# Side-chain changes in a minibinder for an Aeromonas autotransporter

The target is an Aeromonas autotransporter, possibly a single domain of it: MKKILLPVCVIIGFLSPNLWAQDAFNYARGSVNWAYNKSDYFEGKGSDAKSYNGLSFDISKGFGTNFYGRGGMEFLSRNGGKDNATIANIGLGMFTSLRHGISLYSEAGLLGAGVEREFVKNVSKSANEKFAVDSSSERNIYGELGIHYRIGTVDLKSGYRYAHVIDDMHDIKIGADYNFNSKWALTADYTYRFWEPQQGSITSLGIKYTF

The starting design is a 94-residue minibinder: SKEALEQQRENLKLFIRFVAANAILVARGAIKARAKEDPDATEEDTQARIQAETDFILDIQAGLEAIVDDYYDEGGDDPVDLFLQMADYLKRRQ

The predicted pose of the binder on its target:
Amino acid sequence: MKKILLPVCVIIGFLSPNLWAQDAFNYARGSVNWAYNKSDYFEGKGSDAKSYNGLSFDISKGFGTNFYGRGGMEFLSRNGGKDNATIANIGLGMFTSLRHGISLYSEAGLLGAGVEREFVKNVSKSANEKFAVDSSSERNIYGELGIHYRIGTVDLKSGYRYAHVIDDMHDIKIGADYNFNSKWALTADYTYRFWEPQQGSITSLGIKYTF
Amino acid sequence: SKEALEQQRENLKLFIRFVAANAILVARGAIKARAKEDPDATEEDTQARIQAETDFILDIQAGLEAIVDDYYDEGGDDPVDLFLQMADYLKRRQ
Repeated sequence: MKKILLPVCVIIGFLSPNLWAQDAFNYARGSVNWAYNKSDYFEGKGSDAKSYNGLSFDISKGFGTNFYGRGGMEFLSRNGGKDNATIANIGLGMFTSLRHGISLYSEAGLLGAGVEREFVKNVSKSANEKFAVDSSSERNIYGELGIHYRIGTVDLKSGYRYAHVIDDMHDIKIGADYNFNSKWALTADYTYRFWEPQQGSITSLGIKYTF
Repeated sequence: SKEALEQQRENLKLFIRFVAANAILVARGAIKARAKEDPDATEEDTQARIQAETDFILDIQAGLEAIVDDYYDEGGDDPVDLFLQMADYLKRRQ
């Protein structure tokens, strides 16, 4: 029933692994984001999660046999408020193909984060002075480690990113790309972020162009 | 072939070294940032923490490379076993 299909899938995977791995790191992507996150940075423990939306962009270019450069930006803005977060990064990485469409990658570089947070000021007579905004920013070295797995027209992705910016930021990422052809894919990604200024889930839907 | 397996061994060891180098850079950045936030931190203590973390990461790297070498010395034919040995090693080092 599936015994003949398995050998064919193995042969196809063997014939294309390096090109596929290079293509996985040669792209430009734009996404829309939705998030439910809370912030403990300027408020006490137990603040309620808030709804956010935003955009993200990233670009990657391979060089040499197993190396790549990557840069990205992420913007999130609170629905109905003045809270926002901006994250930008640029880094260099290496990937290695294991077998059967599986690749590992590791990346490090510089990440900058900036947040603005709305909070309630003490008593004010003016209705126009209900809220104030406070901001923090920092940049530091980040690292990321992850897996790519191609199954037919689908790429599965998983990754973990860490940086100490304002506080420890841990991103646990999973995603899938559906490739319409060798150039265009739809992307879906889910990130859970542990980070005092912004803790919670981020869902992203996007379009990827492979160079 | 035997040449292909030796190339796989060397590629995986290079990847492990690259991961360790990245981890050291990240750890140094985080330790330095935390030291700036601590009024009691000294440069001597900060450098000692960086060195301790560097030594720990390099020790893990050496253990993982040894596991890779043992795997390929034994024929390199069971990648599930390689993964399980590396995972068990990392769990013990926690």

The site lies mostly on the target's strands. Binder helix 1 runs from a largely nonpolar patch around target F67, M94 and L104, past S106, to a more polar area around Y162, H164 and D168. Binder helix 3 approaches target R99.

All structures and outcomes here are computed from predicted models of the interface, not measured. Each step makes one change to the parent sequence, meaning the best design so far.

## Helix 1 and its neighboring helices

What happens with A33->E in binder helix 1?

The variant ranks far worse. Binder A33 rests against target H164, and with glutamate the binder can no longer be placed reliably. The larger, charged side chain may fit poorly near target H164 and the acidic E138, though no dependable structure confirms this.

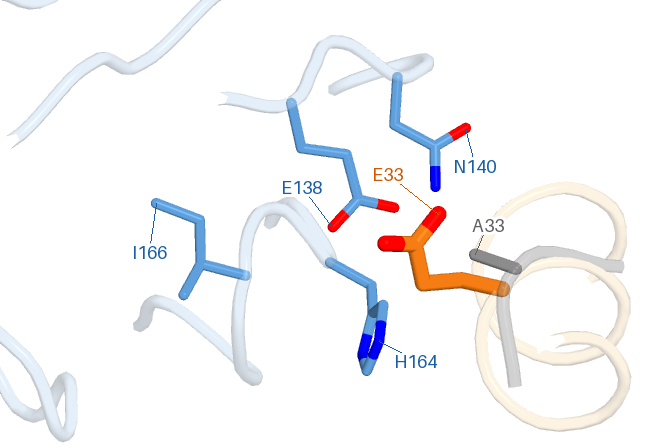
A33->E laid onto the parent's pose near target E138, N140 and H164, with the old side chain gray, the new one orange and target residues blue. The close-ups each come from a single predicted structure, whose polar contacts are dashed; some don't hold up in repeat predictions, and the text doesn't count them.

How does L14->W, earlier in the same helix, fare?

It is computed to be strongly unfavorable. Binder L14 makes a nonpolar contact with target M94, whereas the tryptophan variant has no trustworthy pose. The bulky indole may need more room than this spot offers.

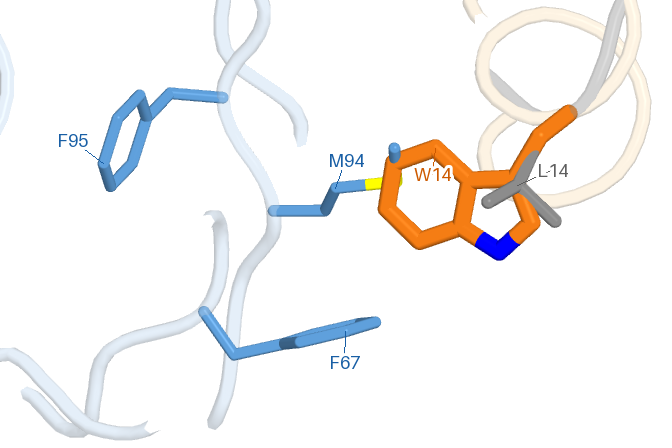
L14->W laid onto the parent's pose, with target F67, M94 and F95.

What does Y71->W do in binder helix 2?

This step ranks better, and W71 enters the parent sequence. Neither tyrosine nor tryptophan touches the target consistently, so the contacts do not explain the gain. An effect on the binder's own packing is one possibility.

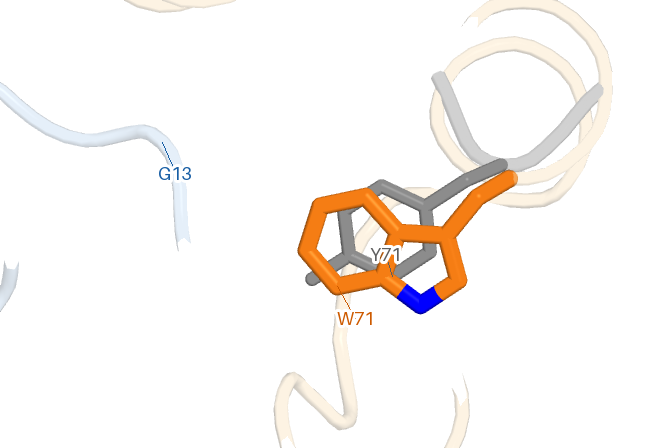
Y71->W and target G13, with the old binder laid onto the new pose.

Back on helix 1, what follows from R34->S?

The design ranks far worse. Binder R34 forms a hydrogen bond with target Y162 and a salt bridge with D168, and with serine the placement of the binder becomes uncertain. Short and uncharged, serine probably cannot replace the link to the aspartate.

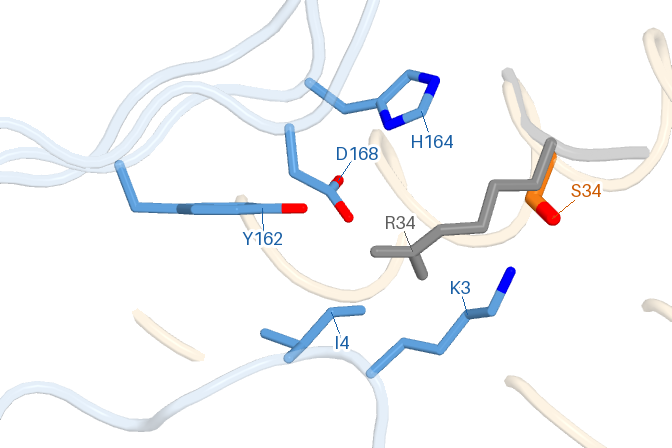
R34->S with target Y162, H164 and D168.

How does P79->A in binder helix 3 compare?

The change is computed to be unfavorable. Binder P79 only grazes target R99, and alanine makes no lasting contact. So small a loss hardly explains the result, but proline's rigid ring may help shape this part of the binder.

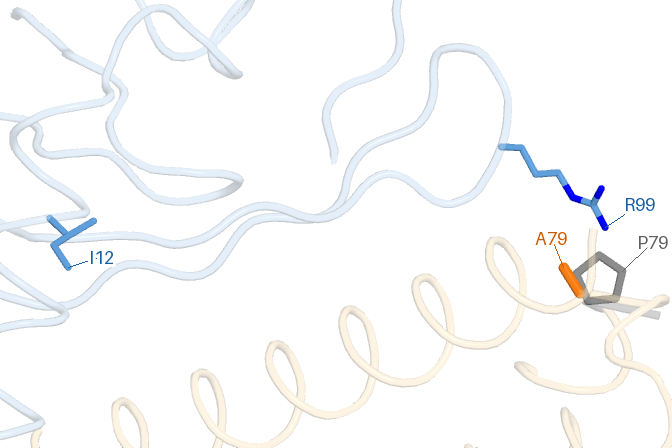
P79->A with target I12 and R99.

## The strand face around target S106 and the edge at R99

What is the effect of F15->L in helix 1?

Leucine ranks far worse. The ring of binder F15 spreads over target M94, T96, L104, Y105, S106 and L145, while leucine reaches only M94, T96 and L104. Both side chains are hydrophobic, which suggests that this surface needs the breadth of an aromatic ring.

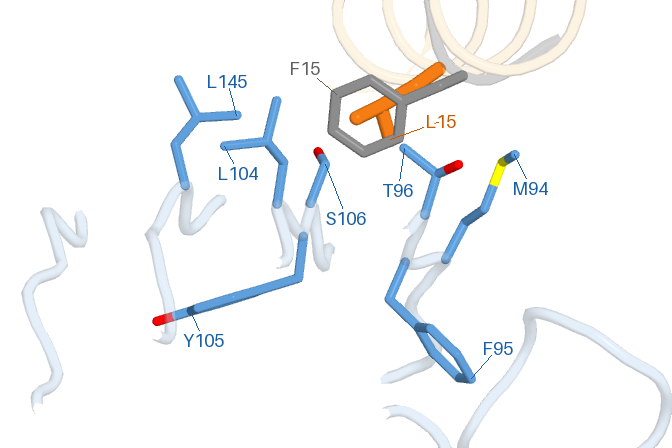
F15->L among target M94, T96, L104, Y105, S106 and L145.

And N22->V, two turns along the helix?

This is computed to be highly unfavorable. Binder N22 hydrogen-bonds to target S106 and lies against A108. Valine touches target E107 and A108, but its side chain cannot form the hydrogen bond, and the binder shifts. A polar group seems to matter here.

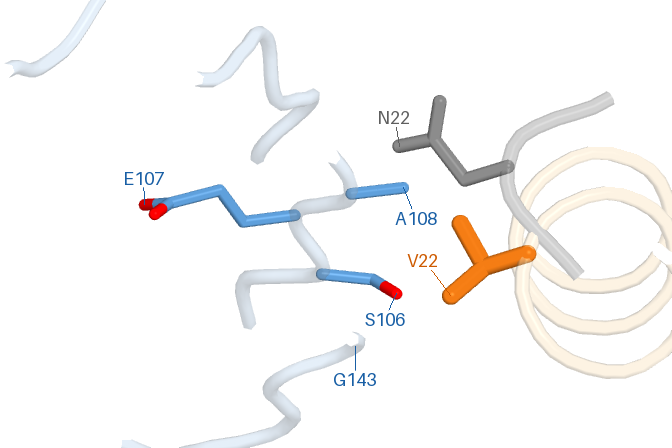
N22->V with target S106, E107 and A108.

What does Q8->E do near the start of helix 1?

It ranks better, so E8 joins W71 in the parent sequence. Binder Q8 has no consistent partner, whereas glutamate lies against target R99 and forms a salt bridge with it as the pose adjusts. The two side chains are nearly the same size, making the new charge the likely source of the gain.

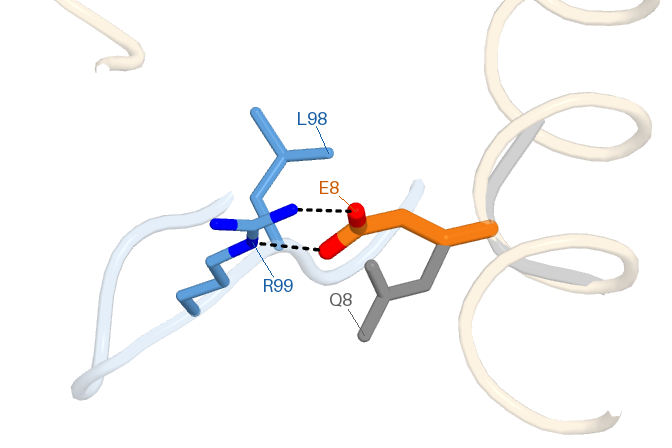
Q8->E near target L98 and R99, with the old binder laid onto the new pose.

Where does V19->S, in the middle of helix 1, rank?

It comes out about level, and the parent sequence keeps valine. Binder V19 brushes target S106 and L145, while serine hydrogen-bonds to S106. Trading light packing for a polar contact appears to be an even exchange.

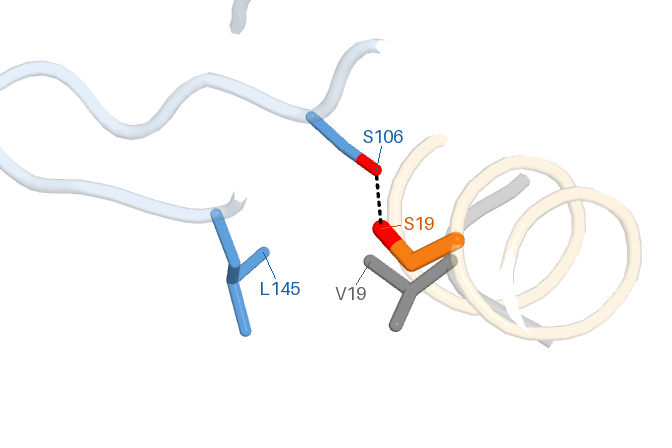
V19->S with target S106 and L145.

What comes of N22->H?

Histidine ranks worse. It keeps the asparagine's hydrogen bond to target S106 and contact with A108, adds packing against S106 and E107, and bonds to the E107 backbone. However, the binder moves, and its F18 loses contact with target G93 and S106. The larger side chain may gain its local contacts at a neighbor's expense.

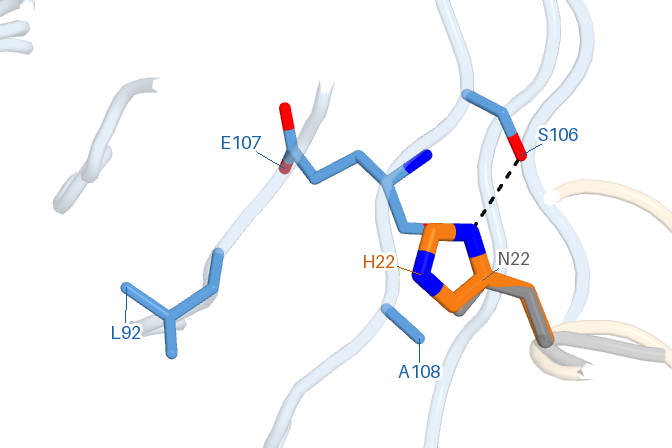
N22->H with target L92, S106, E107 and A108.

## Helix 3 and the patch around target L104

How does the design respond to F83->L?

The change is computed to be favorable, and L83 is carried forward. Binder F83 has no stable contact with the target, but leucine settles against target L104. Elsewhere, binder P79 gains contacts with target L98 and H100, while binder E8 stops packing against target R99 but keeps its salt bridge. The smaller side chain may let helix 3 sit more snugly.

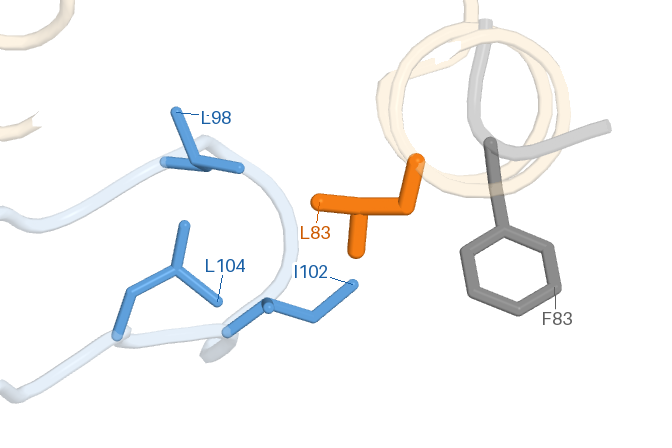
F83->L with target L98, I102 and L104.

What about L83->I at the same position?

The ranking is essentially unchanged, and leucine stays. Isoleucine keeps the contact with target L104 and also reaches I147, while binder P79 picks up target R99. These additions bring no clear benefit, so either aliphatic shape seems to suit the patch.

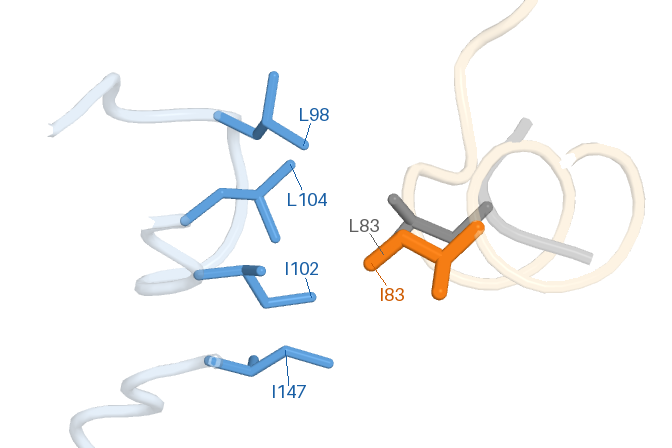
L83->I with target L98, I102, L104 and I147.

## Charged and aromatic positions along helix 1

What happens with E8->D?

This step ranks worse. Binder E8 forms a salt bridge with target R99, but aspartate finds no regular partner, and binder F15 also loses touch with target L145. Aspartate carries the same charge on a chain one carbon shorter, so reach apparently matters along with charge.

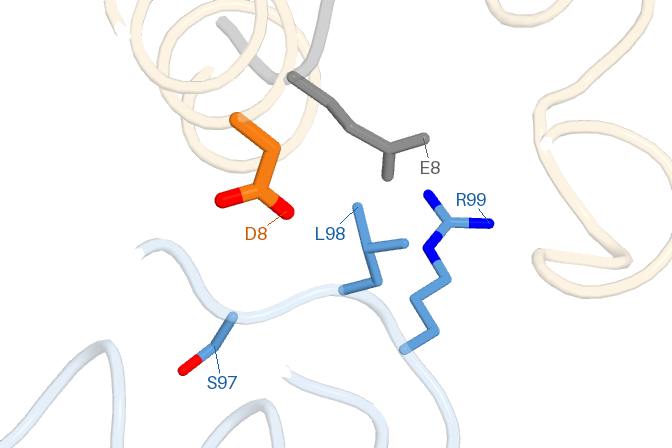
E8->D with target S97, L98 and R99.

How does F15->Y fare?

It is computed to be roughly neutral, and the parent sequence retains F15. Tyrosine still covers target M94, T96, L104, Y105 and S106, giving up F95 and L145 while gaining a hydrogen bond to the Y105 backbone. Taken with the leucine result, this points to the ring as the important feature.

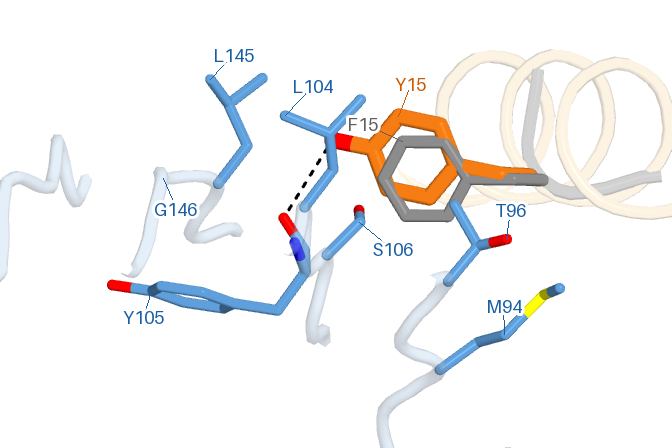
F15->Y among target M94, T96, L104, Y105, S106 and L145.

What is the result of R34->K?

Lysine ranks about the same as arginine, which remains in place. It preserves the salt bridge with target D168 and leans on H164, but lacks the hydrogen bond to Y162. Given how serine fares, a long, positively charged side chain appears to be the main requirement.

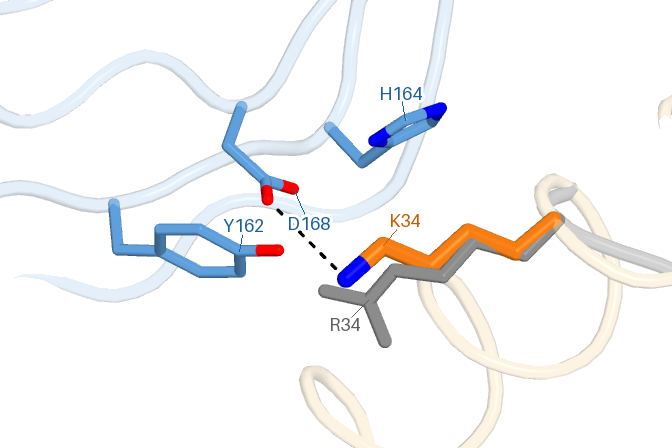
R34->K with target Y162, H164 and D168.

## The whole interface

The best design overall carries Y71->W, Q8->E and F83->L. It ranks far better than the start, and its interface is predicted with confidence.

Its sequence is: SKEALEQERENLKLFIRFVAANAILVARGAIKARAKEDPDATEEDTQARIQAETDFILDIQAGLEAIVDDWYDEGGDDPVDLLLQMADYLKRRQ

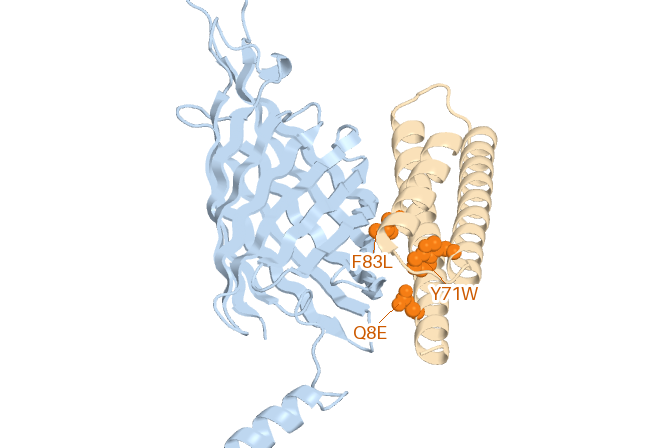
The final complex, with the target pale blue, the binder pale orange and the side chains that differ from the start as orange spheres.

What does this target want from a binder?

The predictions favor a helix laid across the strands, with binder L14, F15 and F18 covering the nonpolar patch around target M94. Position 15 does best with an aromatic ring, either F or Y, and position 22 with a compact polar side chain, N, that bonds to target S106. Position 19 accepts V or S.

Salt bridges flank this core in the models. Binder position 8 favors glutamate, long enough to reach target R99, and position 34 favors R or K opposite target D168. On binder helix 3, the preference is for proline at 79 and for L or I at 83, against target L104. Binder W71 is favored too, although it makes no consistent target contact.

The predictions argue against tryptophan at binder position 14, glutamate at 33, and valine or histidine at 22. They also disfavor alanine at 79 and side chains that seem to fall short of their partners: aspartate at 8, leucine at 15 and serine at 34.